The starting design is a nanobody modelled against a YlxR domain-containing protein from Mogibacterium, where it sits across strand, loop and helix residues. All structures and binding outcomes here are computed predictions, not measurements.

Target: MALNENREPMRRCIGCRSSHPKGEMFRFTCQGMEIHEDITGNDEGRGVYLCKSKSCIEYARKNRAFNRAYKRAIDDKCLSELLGKMLEKTRR

Starting nanobody: EVQLVESGGGLVQTGDSLRLSCAASGSSSSFDSMAWFRQAPGKQRELVARVYSSGITSYADFAKVRFTISRDTAKQTVYLQMSSLRPEDTAVYYCAVVTLWGVYWGQGTQVTVSS

Predicted structure:
């Protein structure tokens, strides 16, 4: 069955593991050993996605989802700070 | 609130170099990165280069060889060194300060590369 290539791309959340439109999620990239939010949507590299929800962010923290997704050394302090910022963005 | 002042644009010839500067002021907000974007006539604005608060840099593919982003943290200033300029680099270059809550843009500086 041919897919409609004009549809907004779907990506799997590393938290809930459900697929959602790319634009409904936070996008992250790995630059060196650091994970950063791709706030402008323009960063090069493999993207990893997370729903804009507290539960998905907490799951990713507890289960080290970013470490598993990138399978390389990650700066844990940077990641901890990032996830704190992501939780702030969802406290609405 | 963050105010951005860009400088260094102009008309140059193919093969020339230019250094763009962007000074940020009013920096009471936390920032994630500073970046350069460009927009050519009839095209969408595109990322050129980014420097994160940690000092790590990232580049668009077209910029990796010819352009270098750098930051003077003491002056809250970001630079874009452009070398071996080509006519296709002609664009308005925008400085951006990316924060957790949004993006602040400069007014843009025109770079025109003649053949």
């Amino acid at each position: 069955m041919a897919l409609n290539e004009n549809r907004e791309p779907m990506r799997r959340c590393i938290g809930c593991r459900s697929s959602h439109p790319k634009g409904e999620m936070f996008r992250f990239t790995c630059q060196g050993m650091e994970i950063h939010e791709d706030i402008t949507g323009n960063d090069e590299g493999r993207g990893v996605y997370l729903c804009k929800s507290k539960s998905c962010i907490e799951y990713a923290r507890k289960n080290r989802a970013f470490n598993r997704a990138y399978k390389r050394a990650i700066d844990d302090k940077c990641l901890s700070e990032l996830l704190g910022k992501m939780l702030e963005k969802t406290r609405r | 609130e963050v105010q951005l002042v860009e400088s260094g644009g102009g008309l140059v010839q193919t093969g020339d170099s230019l250094r763009l500067s962007c000074a940020a002021s009013g920096s009471s907000s936390s920032f994630d990165s500073m970046a350069w974007f460009r927009q050519a006539p009839g095209k969408q604005r595109e990322l050129v280069a980014r420097v994160y608060s940690s000092g790590i840099t990232s580049y668009a593919d077209f910029a990796k060889v010819r352009f270098t982003i750098s930051r003077d943290t003491a002056k809250q200033t970001v630079y874009l060194q452009m070398s071996s300029l080509r006519p296709e680099d002609t664009a308005v270059y925008y400085c951006a300060v990316v924060t957790l809550w949004g993006v602040y843009w400069g007014q843009g500086t025109q770079v025109t590369v003649s053949s």

Numbering is sequential along each chain, with no antibody scheme. In CDR2, Y52 and I56 lie against the target's strand residues, S54 hydrogen-bonds to target E34, and R50 and Y52 engage target D43. Framework F37 and L47 and CDR3 V98 rest on the target loop around I39 to N42, while CDR3 L100 and W101 meet the helix at target K89. All substitutions are in the nanobody and are made on the incumbent, the best design so far.

What does I56→F/W101→F do?

Result: The design is a much poorer predicted binder and has no reliable pose. I56 had lain against target Q31 and E34, and W101 against K89. One site gains bulk and the other loses it, so either could spoil the fit.

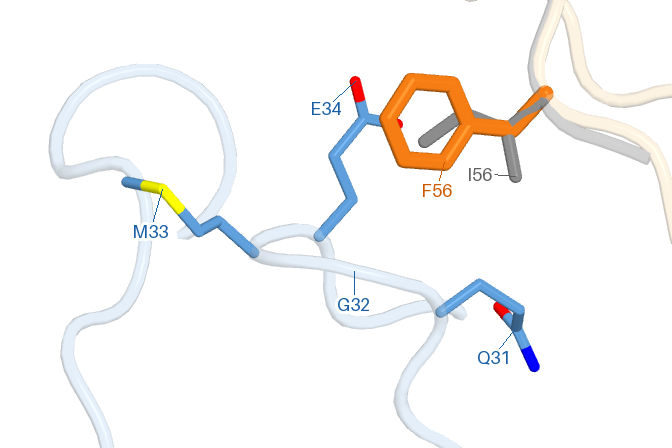
I56→F beside target Q31, G32, M33 and E34, with the old side chain gray, the new one orange and the target's residues blue. Here and below, any dashes link polar atoms that lie close in one sampled model; only those that persist from model to model count as bonds in the text.

How does D32→N/Y52→E/S54→G/S58→Y fare?

Result: A far weaker binder is expected, with no dependable placement. D32 in CDR1 and S58 in CDR2 only grazed the target, but Y52 touched target Q31 and H36 and hydrogen-bonded to D43. Glutamate there would face an acid, and glycine lacks S54's hydroxyl, both plausible costs.

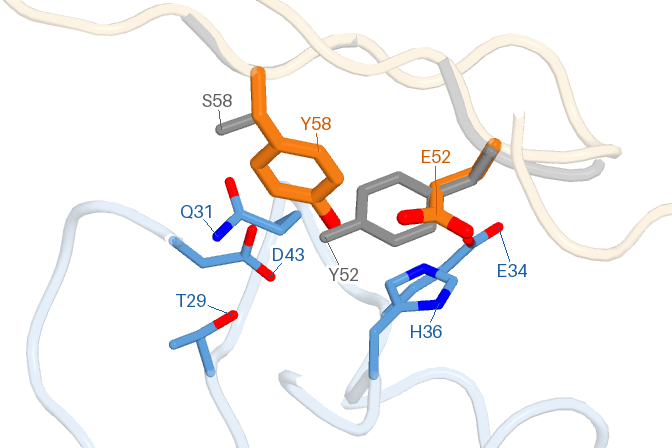
Y52→E and S58→Y laid onto the earlier pose, near target Q31, E34, H36 and D43.

What happens with S58→Q/L100→W?

Result: This is a better predicted binder and becomes the incumbent. Where serine barely reached target Q31, the longer Q58 lies against Q31 and D43 and hydrogen-bonds to D43 and the E44 backbone. W100 keeps leucine's contacts with target K85 and K89 and adds L82. Either substitution could supply the gain.

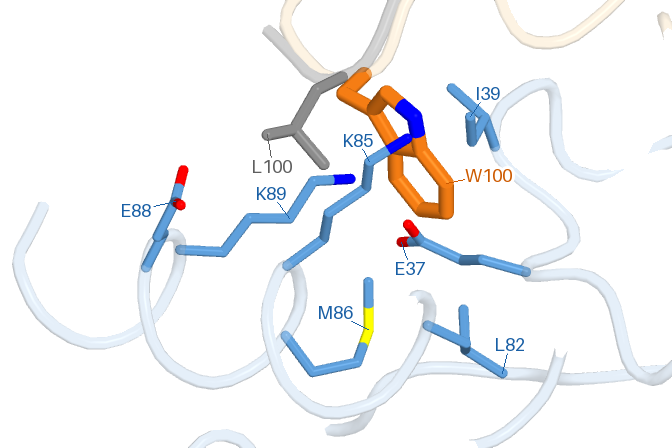
L100→W among target I39, L82, K85, M86, E88 and K89.

What about R50→K/G102→D?

Result: The design is expected to be a stronger binder, so both substitutions carry forward. K50 keeps the salt bridge to target D43 but drops arginine's hydrogen bond to T40. CDR3 position 102 makes no lasting contact either way. Elsewhere, nanobody D32 trades target I39 for a hydrogen bond to H36, and V103 settles on I39 and T40 as V98 leaves T40. The benefit may be indirect.

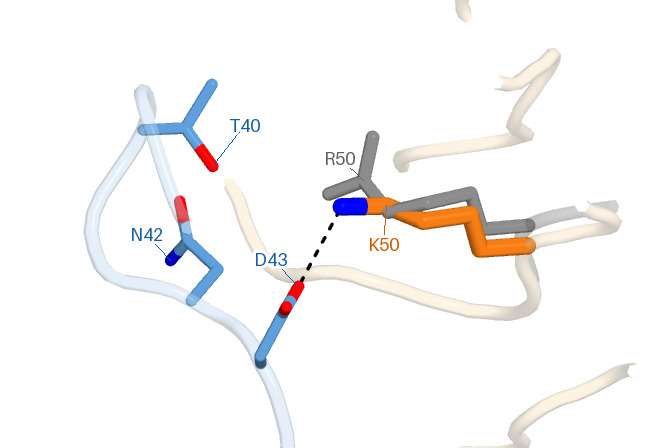
R50→K beside target T40, N42 and D43.

How does Y52→I/W100→F compare?

Result: It is a much poorer predicted binder, and its position is uncertain. Isoleucine cannot make Y52's hydrogen bond to target D43, while phenylalanine offers target K85 less surface than tryptophan. Their effects cannot be separated.

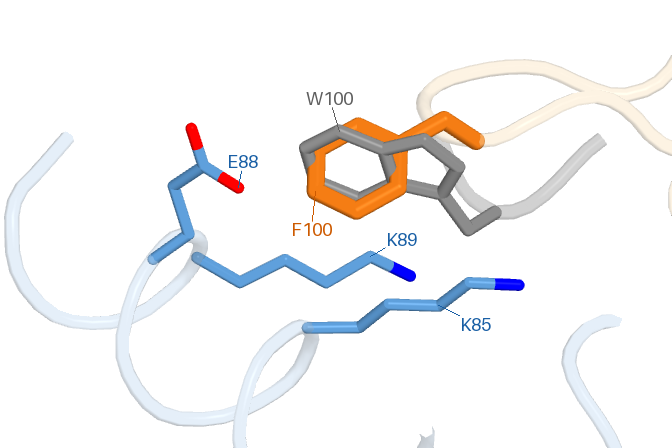
W100→F near target K85, E88 and K89.

What follows from D32→N/S54→R?

Result: This design is expected to be a weaker binder. R54 exchanges serine's hydrogen bond to target E34 for contact with E34 and C78 and a salt bridge to E81. N32 touches target I39 instead of bonding to H36. Nanobody W100 gains target M86, but Y52 loses Q31 and V103 loses I39 and T40. The new charge pair apparently does not repay these losses.

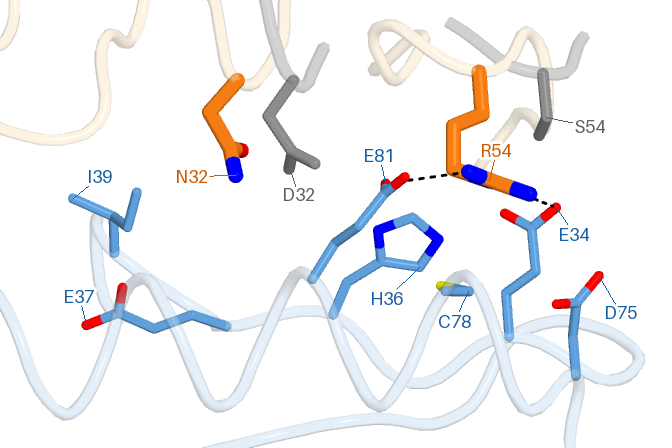
S54→R and D32→N with target E34, H36, I39, C78 and E81.

Where does D32→N/Q58→H lead?

Result: The outcome is a far poorer predicted binder without a trustworthy pose. D32 had bonded to target H36, and Q58 to D43 and the E44 backbone. A rigid histidine ring may be unable to copy glutamine's flexible reach.

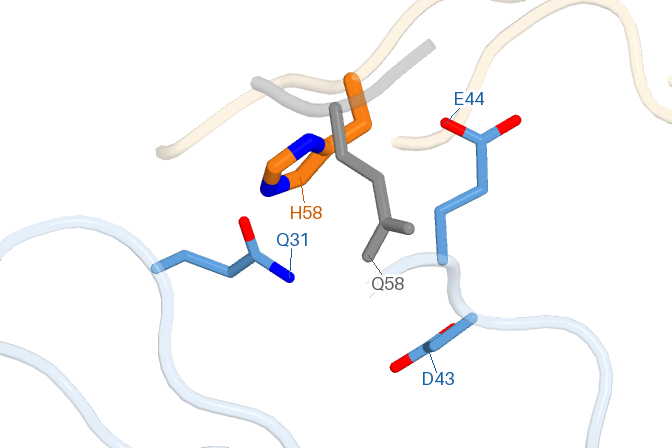
Q58→H near target Q31, D43 and E44.

What is the effect of Y52→T/S54→K/I56→S/W100→N?

Result: A much weaker binder is expected, and no convincing pose emerges. Small polar residues replace the surfaces that covered target Q31, E34, H36 and K85, and a long lysine replaces the serine bonded to E34. Lost packing is a likely contributor.

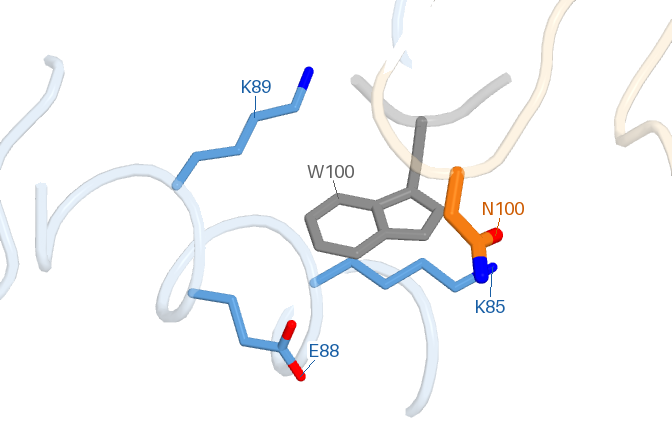
W100→N laid onto the earlier pose, near target K85, E88 and K89.

How does Q58→N/T99→V turn out?

Result: It is a far poorer predicted binder. N58 still touches target Q31 and bonds to the E44 backbone but loses D43, probably because it is one carbon shorter. CDR3 position 99 gives up a faint contact with target I39. Nanobody D32 swaps target H36 for a salt bridge with K85, and W101 loses R92.

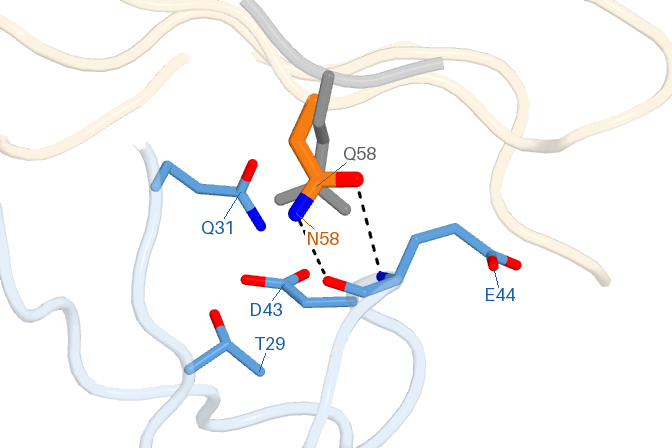
Q58→N with target T29, Q31, D43 and E44.

What does D32→N/I56→H bring?

Result: The design is expected to be a far weaker binder and cannot be placed reliably. Position 32 loses its charge beside target H36. A polar ring may also fit Q31 and E34 less well than I56's branched hydrocarbon did.

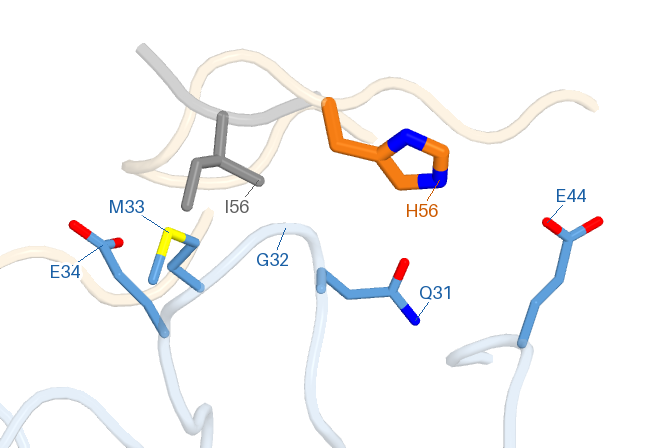
I56→H near target Q31, G32, M33 and E34.

What comes of Y52→S/W101→L?

Result: This is a much poorer predicted binder, with no settled pose. Serine is probably too short to replace Y52 at target Q31, H36 and D43. Leucine lacks the broad ring that W101 laid against target K89 and R92, the kind of surface that often suits cationic side chains.

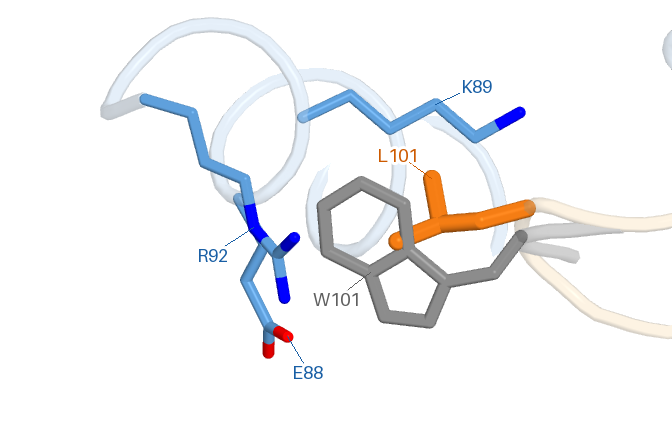
W101→L laid onto the earlier pose, near target E88, K89 and R92.

What happens with Y52→I/S54→Y?

Result: A far weaker binder is expected, again without a dependable pose. The tyrosine that bonded to target D43 is gone, and a bulky ring replaces the serine at E34. Having a tyrosine two positions along does not appear to compensate.

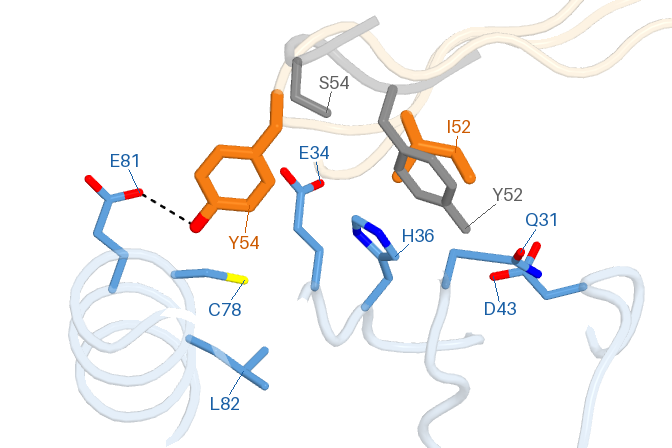
Y52→I and S54→Y near target Q31, E34, H36, D43 and E81.

How does D32→E/S53→K/I56→V/W100→L fare?

Result: It is a better predicted binder and takes over as the incumbent. The longer E32 leaves target H36 to lie against K85 and form a salt bridge. V56 keeps isoleucine's contacts with target Q31 and E34. The restored L100 touches K85 and K89 and retains the backbone hydrogen bond, so tryptophan is dispensable here. K53 in CDR2, replacing a serine with no lasting contact, brings a like charge near target K85. The salt bridge may help, but no substitution is isolated.

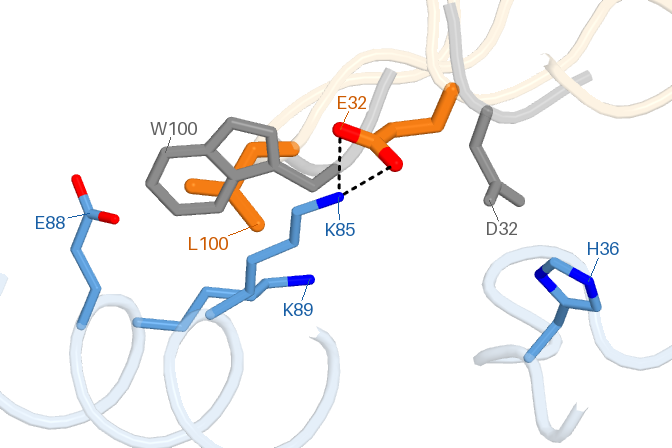
W100→L and D32→E with target H36, K85, E88 and K89.

What about S54→N/V56→A?

Result: The design is a much poorer predicted binder whose placement is unreliable. Asparagine may not reproduce serine's hydrogen bond to target E34, and alanine leaves little side chain to cover Q31 and E34.

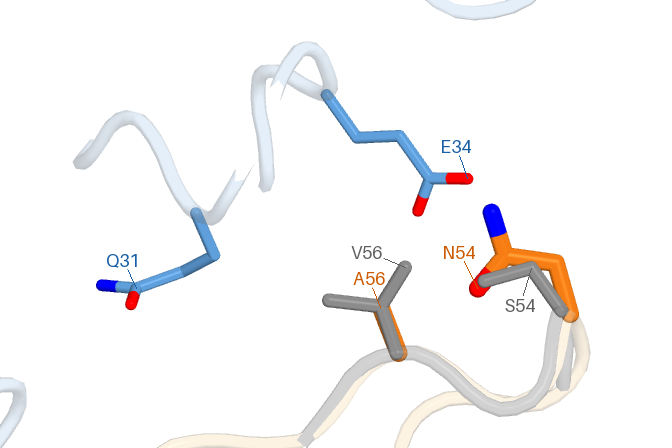
S54→N and V56→A laid onto the earlier pose, near target Q31 and E34.

What does K50→R/V56→T/Q58→S/V98→T do?

Result: A much weaker binder is expected. R50 keeps the salt bridge to target D43, T98 still touches I39, and T56 gains a hydrogen bond to E34 but leaves Q31. S58 touches Q31 but loses glutamine's bonds to D43 and the E44 backbone, while nanobody F37 loses target T40. Together with the N58 design, this suggests that reach matters at position 58.

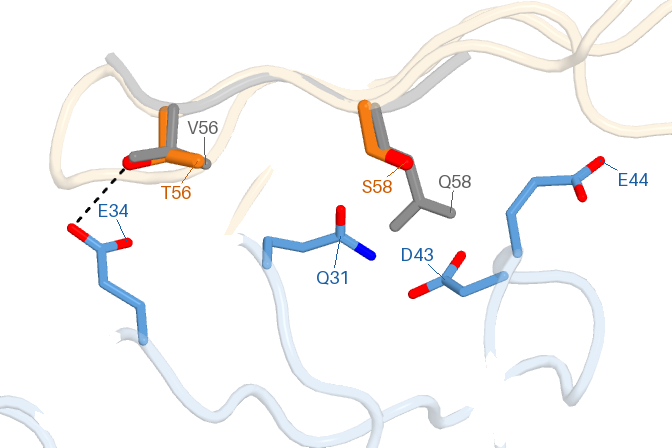
Q58→S and V56→T with target Q31, E34, D43 and E44.

How does E32→G/Y52→F compare?

Result: It is a far poorer predicted binder, lacking a reliable pose. Glycine cannot form the salt bridge to target K85, and phenylalanine keeps the ring but lacks the hydroxyl for D43. Either loss could matter.

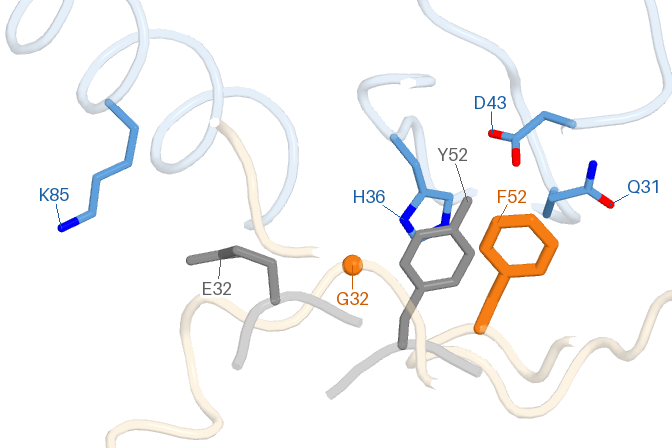
Y52→F and E32→G near target Q31, H36, D43 and K85.

The best design overall carries D32→E/R50→K/S53→K/I56→V/S58→Q/G102→D. It is expected to be a much stronger binder than the start, and its interface is modelled with confidence.

Final nanobody: EVQLVESGGGLVQTGDSLRLSCAASGSSSSFESMAWFRQAPGKQRELVAKVYKSGVTQYADFAKVRFTISRDTAKQTVYLQMSSLRPEDTAVYYCAVVTLWDVYWGQGTQVTVSS

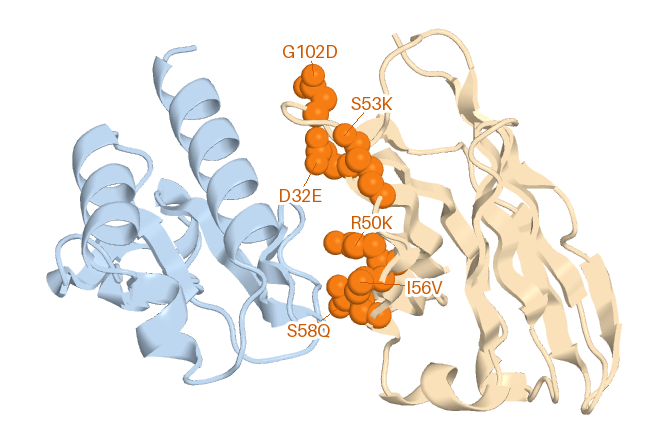
The whole final complex, with the target pale blue, the nanobody pale orange and side chains that differ from the start shown as orange spheres.

For this target, the predictions favor a CDR2 that surrounds target D43 with a positive charge at nanobody position 50, tyrosine at 52 and glutamine at 58, which also reaches the target's E44 backbone. Against target Q31 and E34, they favor a small hydrogen-bonding serine at 54 and valine or isoleucine at 56. At the target's basic helix, they favor glutamate at 32 for K85, leucine or tryptophan at 100, and tryptophan at 101 along E88, K89 and R92. Hydrophobic F37, L47, V98 and V103 cover the target's I39, T40 and N42.

The predictions argue against replacing nanobody Y52, S54 or W101, shortening Q58, putting asparagine or glycine at 32, or making 56 aromatic, polar or very small. Every design with such a change fares worse, though each carries other substitutions too, so these are patterns rather than single-residue proofs.